Nanobody variants against lipid-A-disaccharide synthase from Acetobacteraceae

The nanobody covered a patch of lipid-A-disaccharide synthase made of one helix face, the neighboring strands and their flanking loops. Much of this surface was aliphatic, with polar and charged side chains around its rim. The target sequence, from an Acetobacteraceae bacterium, may represent one domain of the enzyme.

Target: MQRVFYERKMVENTPQPLIWILAGEASGDVLGARLMHAIRAQNPTIRFAGVGGPRMEEEGLQSLFPMRDLAVMGLVEILPRIRALSARLDQAVTHIKAVKPDLVVTIDSPGFTLRLLRRIAGLGVLRVHYVAPKYGRGGNSG

Starting nanobody: DVQLQASGGGSVQAGGSLRLSCVASQNISGWFSMGWYRQVPGSQRERVALILSPLIGYAGSVEGRFTISRDNAKNSIYLQMNNLKPEDSAVYYCRAGKYRLYWGQGTQVTVSS

All structures, and all verdicts on whether a swap strengthened, weakened or maintained binding, came from computation rather than measurement. Residues are numbered sequentially along each chain, not by an antibody scheme.

In the starting model, binder F32 in CDR1 lay against target I39, Q42, N43 and I46. In CDR2, L50 met target D102 and L126, L52 met I19 and L103, and P54 and L55 covered L35. Framework R47 and E63 formed salt bridges with target D102 and R127, respectively, while K98 and Y99 in CDR3 reached target N43. Each variant was built on the running best, initially this design.

Variant 1. Y58H, in CDR2, was predicted to be harmless but no improvement, so the starting design stayed. Both residues made the same backbone-to-backbone hydrogen bond with target R127, which probably explains the tolerance, since such a bond needs no particular side chain. Added packing of binder L50 on target L103 and binder L55 on target I19 brought no evident benefit.

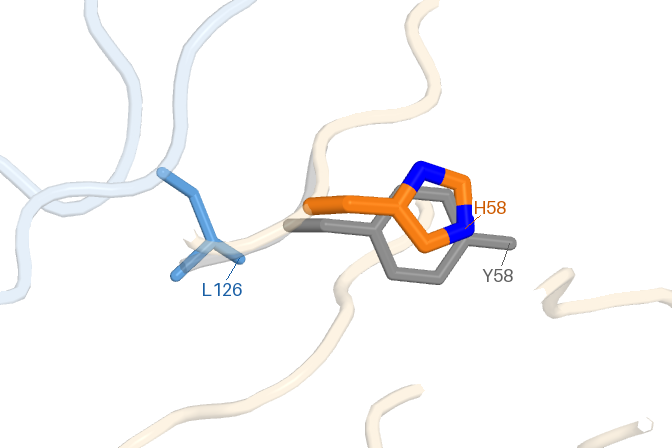
Y58H near target L126, with the old side chain gray, the new one orange and target residues blue, as in all the close-ups. These views use one predicted model apiece and draw its polar contacts as dashes; the text follows the consensus of the predictions, so the two can differ.

Variant 2. The CDR2 swaps P54Q and A59Q gave a predicted gain and became part of the running best. Q54 rested on target L35 as proline had, while Q59 added a faint touch of G124 to alanine's marginal contacts with V125 and L126. Binder S53 lost its backbone hydrogen bond to target Q42 but began packing on I39. Removing proline may have let the loop settle differently, although neither swap was tested alone.

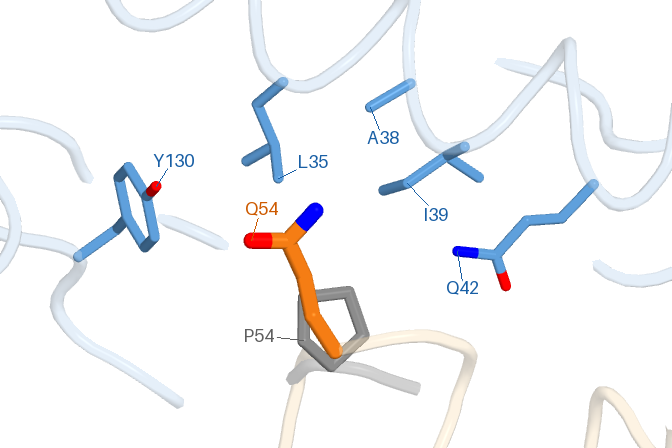
P54Q with target L35, A38, I39, Q42 and Y130.

Variant 3. L50Y in CDR2 and R100E in CDR3 together scored far below the running best and were dropped. Tyrosine kept leucine's contact with target L126 but exchanged D102 for L103. Binder R47 gained a hydrogen bond to the D102 backbone, while S53 came off target I39. Position 100 had no stable contact with either charge, leaving the larger ring at 50 as the more visible suspect.

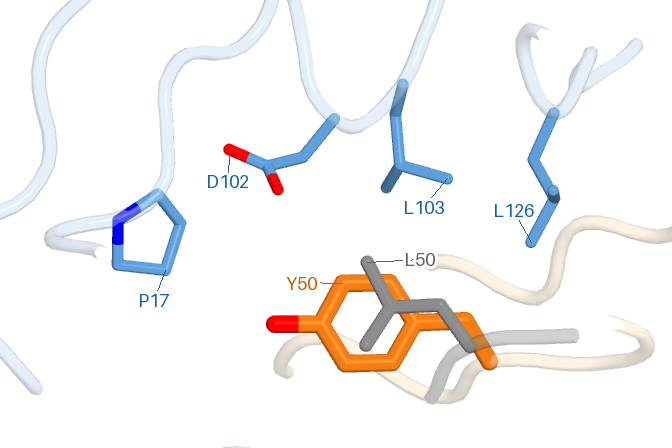
L50Y among target P17, D102, L103 and L126.

Variant 4. I56Y, in CDR2, was computed to be favorable and was carried forward. Tyrosine, like isoleucine, only grazed target R127 and V128. The contacts did not explain the improvement, though the swap was made alone and so earned the credit.

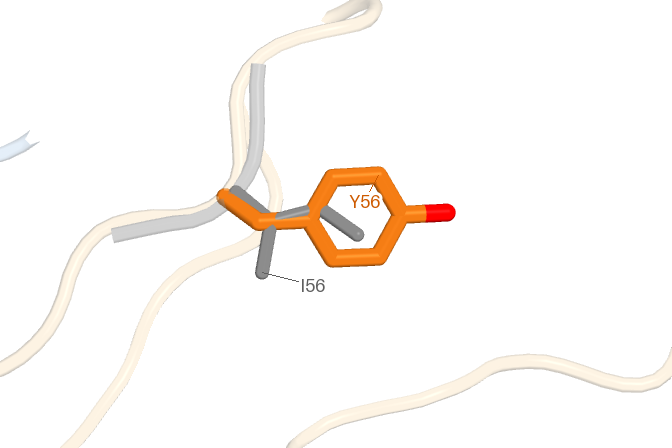
I56Y, with no target residue near enough to be drawn.

Variant 5. With S53G and Y56I in CDR2 and L101G in CDR3, the modelled interface deteriorated, and the running best stood. Binder S53 had by then been packing on target I39 and hydrogen-bonding to Q42, whereas glycine merely brushed Q42. I56 still grazed R127 and V128, and G101 lost a faint contact with T14, although binder Y99 gained target T45. Both losing serine's contacts and undoing the previous swap could have contributed.

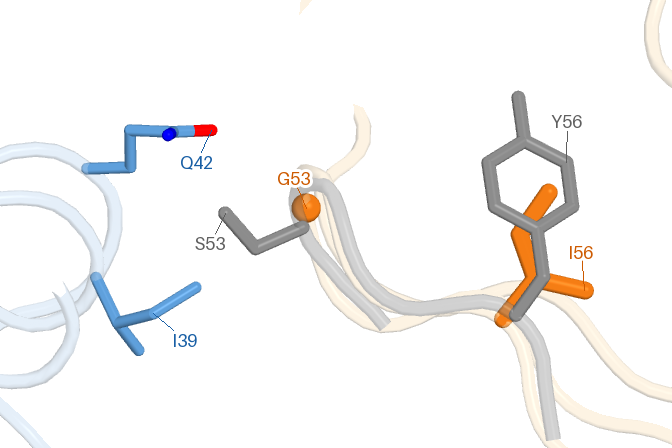
S53G and Y56I, with target I39 and Q42.

Variant 6. Three CDR3 swaps, R95H, R100Y and L101N, produced a large predicted loss and were discarded. The original residues had only skimmed the target, R95 and L101 at T14 and R100 at E12. H95 and Y100 held no stable contact, and N101 just reached P15. The nanobody shifted and its S53 left target I39, suggesting that these peripheral residues might influence how the whole binder sat.

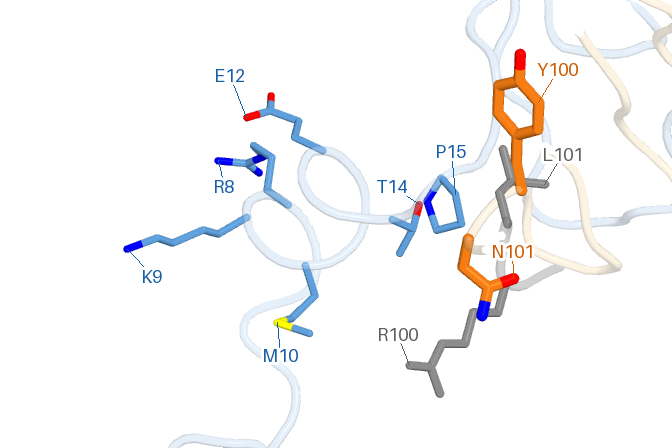
L101N and R100Y beside target R8, K9, M10, E12, T14 and P15.

Variant 7. S53N in CDR2 with R95K in CDR3 was predicted to be very harmful and was not kept. No reliable binding arrangement emerged, so the new contacts could not be read. Asparagine might have been too large for serine's place against target I39 and Q42. Lysine preserved the charge of R95, which had barely reached T14, but not its shape, and either swap could have been responsible.

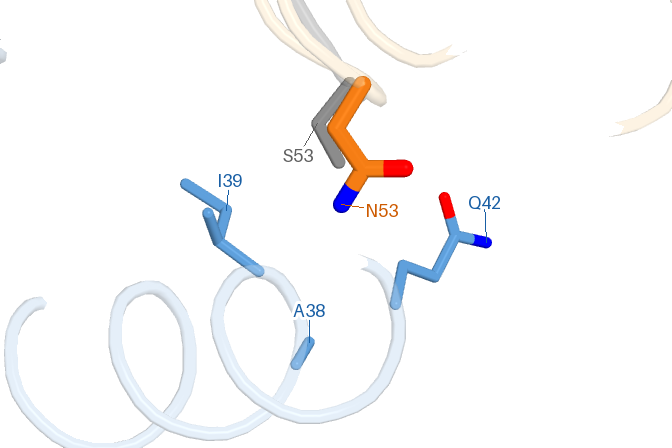
S53N with target A38, I39 and Q42.

Variant 8. L50R in CDR2, combined with Y99F and R100Y in CDR3, scored far below the running best and was set aside. The model could not place this nanobody with confidence. Arginine might have seemed a partner for target D102, but binder R47 already filled that role, and L50 had also covered the nonpolar L126. Y99F removed a hydroxyl from the ring on target N43, and R100 had only grazed E12. The effects could not be separated.

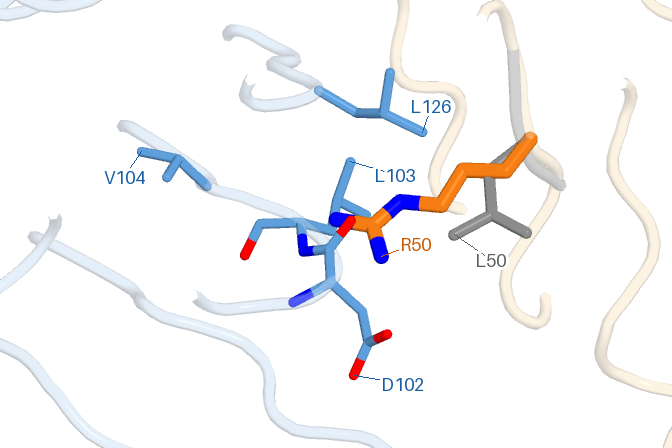
L50R, laid onto the earlier design's pose, with target D102, L103, V104 and L126.

Variant 9. S53I in CDR2 and R100Y in CDR3 were computed to be strongly unfavorable, leaving the running best unchanged. Isoleucine packed on target I39, Q42 and I46 but could not supply serine's hydrogen bond, and Y100 skimmed N13 instead of E12. Binder L52 also gained I46, while F32 lost both I39 and I46 and Y99 lost N43. The branched side chain may have taken space that F32 had used to better effect.

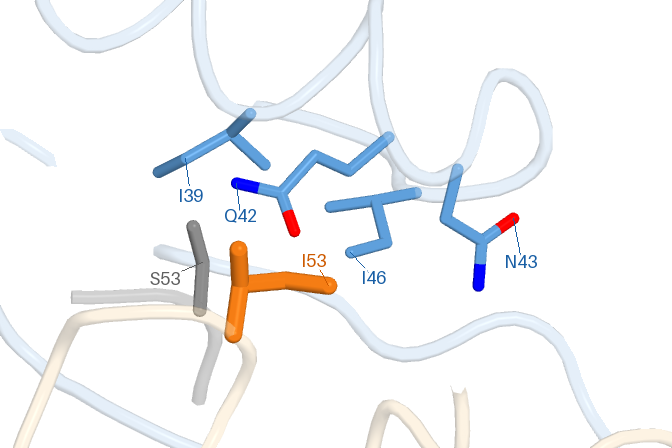
S53I against target I39, Q42, N43 and I46.

Variant 10. The modelled interface deteriorated sharply with S53Y in CDR2 and Y102H in CDR3, and neither was retained. Y53 spread over target A38, I39 and Q42 without serine's hydrogen bond, while binder position 102 had no lasting contact before or after. The nanobody moved, separating its Q54 from target L35 and its L55 from I39. The ring plausibly wedged CDR2 away from the helix.

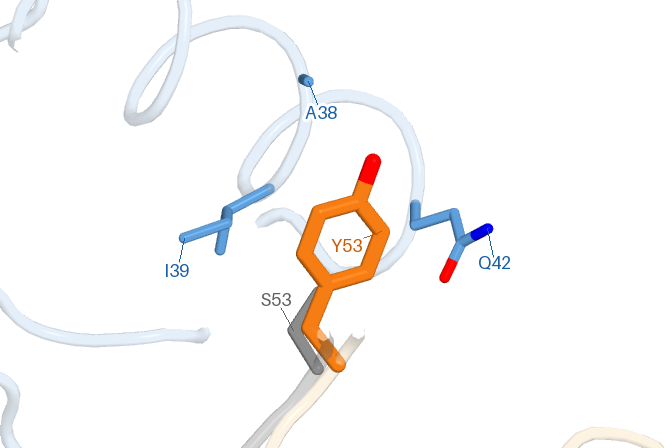
S53Y with target A38, I39 and Q42.

Variant 11. A large predicted loss followed G57L and Y58N in CDR2 plus Y99F in CDR3, so all were dropped. No dependable complex was obtained. Binder G57 had lain in light contact with target L103, L126, R127 and V128, next to the backbone bond from Y58 to R127. Leucine may have crowded that pairing, but the asparagine, or the altered ring beside target N43, could also have mattered.

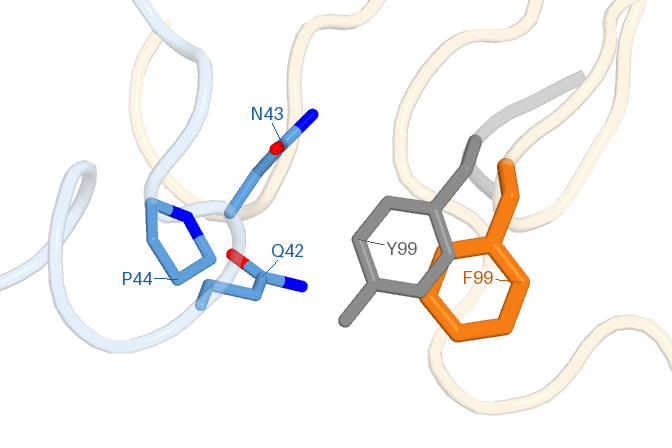
Y99F, superimposed on the earlier design's pose, with target Q42, N43 and P44.

Variant 12. W31Q and F32Y in CDR1, together with G57L in CDR2, were predicted to be severely harmful and went no further. Again the binder's placement was uncertain. W31 had only brushed target Q42, but F32 had been nested among I39, Q42, N43 and I46, where an added hydroxyl might fit poorly. G57L was shared with the previous variant, which raised suspicion of it without isolating it.

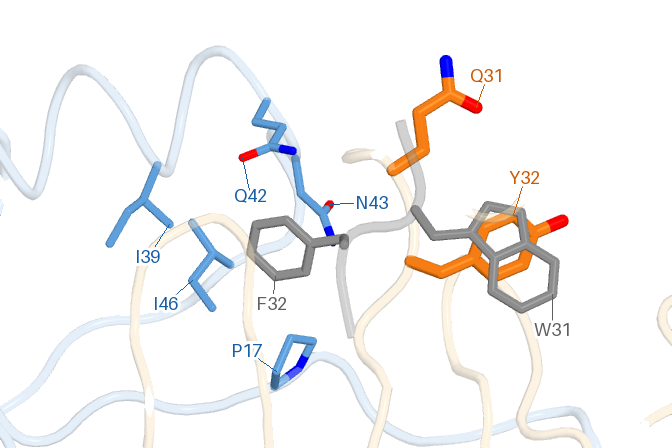
F32Y and W31Q, placed on the earlier design's pose, with target P17, I39, Q42, N43 and I46.

Variant 13. S33L in CDR1, L52I in CDR2 and L101Y in CDR3 scored above the running best and were all carried forward. S33 had lacked a stable contact and L101 had only grazed target T14, whereas L33 and Y101 both packed on P17. I52 kept leucine's contacts with I19 and L103. Binder K98 regained its backbone hydrogen bond to target N43, and Y99 added T45. Covering the nonpolar proline ring was a plausible source of the gain, which belonged to the group.

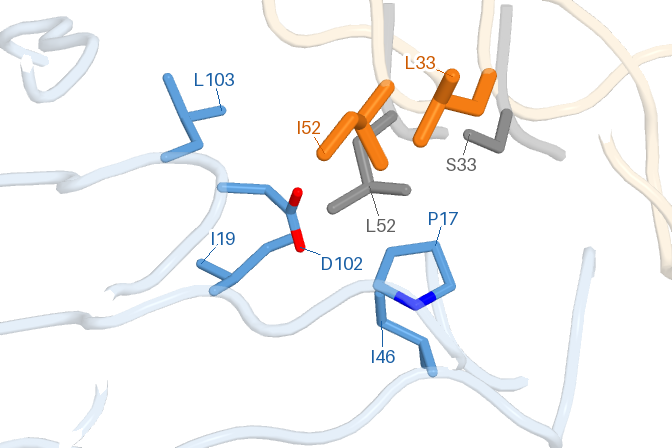
L52I and S33L with target P17, I19, I46, D102 and L103.

Variant 14. Q59A in CDR2 and R100N in CDR3 made essentially no predicted difference, and the running best was retained. Q59 had been packing on target G124, while alanine only skimmed V125 and L126. Neither residue at 100 held a steady contact. The G124 contact thus appeared dispensable, hinting that P54Q had mattered more than A59Q in variant 2.

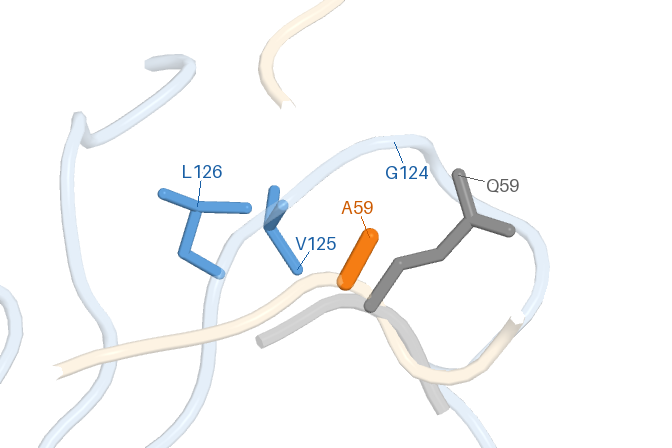
Q59A beside target G124, V125 and L126.

Variant 15. G57D in CDR2, with Y99L and Y101R in CDR3, was computed to be highly unfavorable and was not adopted. The nanobody bound in a different orientation. D57 met target Y130 instead of lying lightly along L103 and L126 to V128. L99 went to P17, I19 and L103 in place of N43 and T45, and R101 went to L126 in place of P17. These contacts probably reflected the relocation more than any local preference.

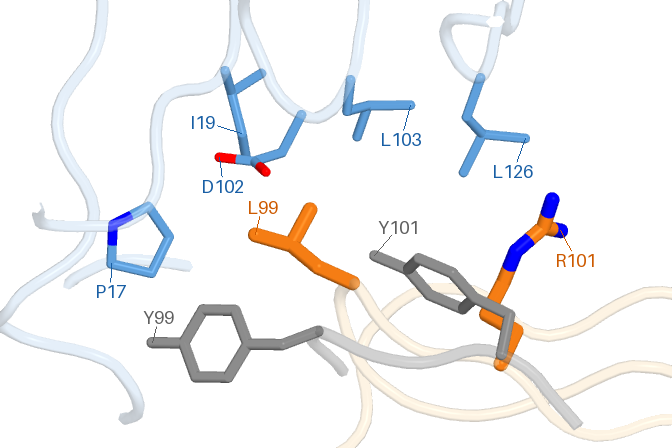
Y99L and Y101R, with the old binder laid onto the new pose, near target P17, I19, D102, L103 and L126.

Variant 16. I52Y and Y56M in CDR2 and R100S in CDR3 brought a steep predicted loss and were discarded. Y52 kept target I19 and L103 and extended to P17 and D102, just as binder L33 lost P17, L50 lost D102 and S53 lost I39. M56 grazed R127 and V128 as tyrosine had, and S100 came lightly against V11 and E12. The ring at 52 seemed to displace its neighbors, though removing Y56 may also have hurt.

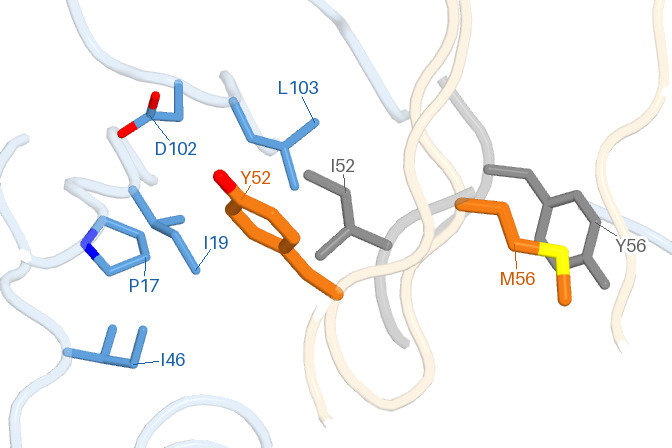
I52Y and Y56M with target P17, I19, I46, D102 and L103.

Variant 17. L50Y alone, in CDR2, scored far below the running best and was not kept. Tyrosine packed on target D102 and L126 just as leucine had, but the surrounding fit changed. Binder I52 lost target I19, K98 lost its bond to N43, and Y99 left T45 while gaining a backbone hydrogen bond to Q16. The extra bulk presumably disturbed the binder's seating, and could also account for variant 3.

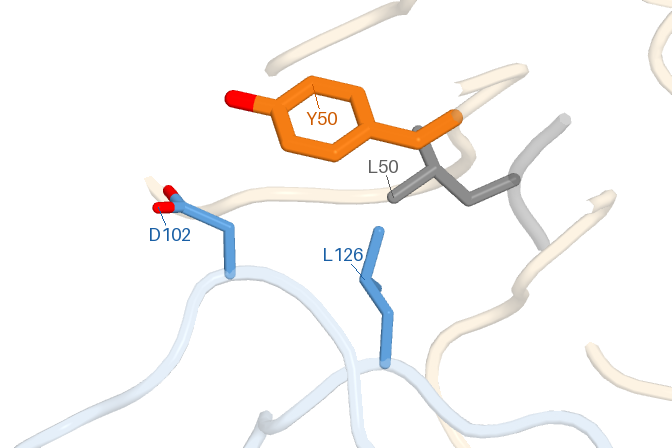
L50Y against target D102 and L126.

The best design overall was variant 13, carrying S33L, L52I, P54Q, I56Y, A59Q and L101Y. It scored far above the starting nanobody, with a confidently predicted interface.

Final nanobody: DVQLQASGGGSVQAGGSLRLSCVASQNISGWFLMGWYRQVPGSQRERVALIISQLYGYQGSVEGRFTISRDNAKNSIYLQMNNLKPEDSAVYYCRAGKYRYYWGQGTQVTVSS

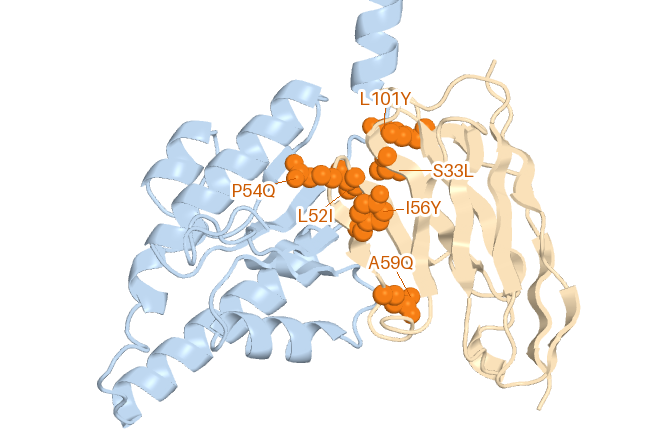
The whole final complex, with the target pale blue, the binder pale orange and side chains that differ from the start as orange spheres.

The predictions favored close nonpolar coverage of this target. Binder F32 lay on target I39, Q42, N43 and I46, and L55 spanned L35, I39, L103 and Y130. Medium aliphatic residues suited the center, with binder L50 on target D102 and L126, and leucine or isoleucine at 52 on I19 and L103. Binder L33 and Y101 extended the cover to target P17. Small, polar S53 fitted against the helix, with Q54 beside it, and tyrosine was preferred to isoleucine at 56 for reasons the contacts did not reveal.

At the rim, the favored models retained the salt bridges from binder R47 to target D102 and E63 to R127, the backbone bonds from Y58 to R127 and K98 to N43, and Y99 on N43 and T45. Histidine at 58, alanine at 59 and asparagine at 100 appeared tolerated.

The clearest thing to avoid was tyrosine at 50. Tyrosine at 52 or 100, and any replacement tried for S53, G57, R95 or Y99, also accompanied predicted losses, though only in combinations. Added bulk at the center repeatedly came with lost contacts nearby, so the predictions favored side chains that filled open surface without crowding their neighbors.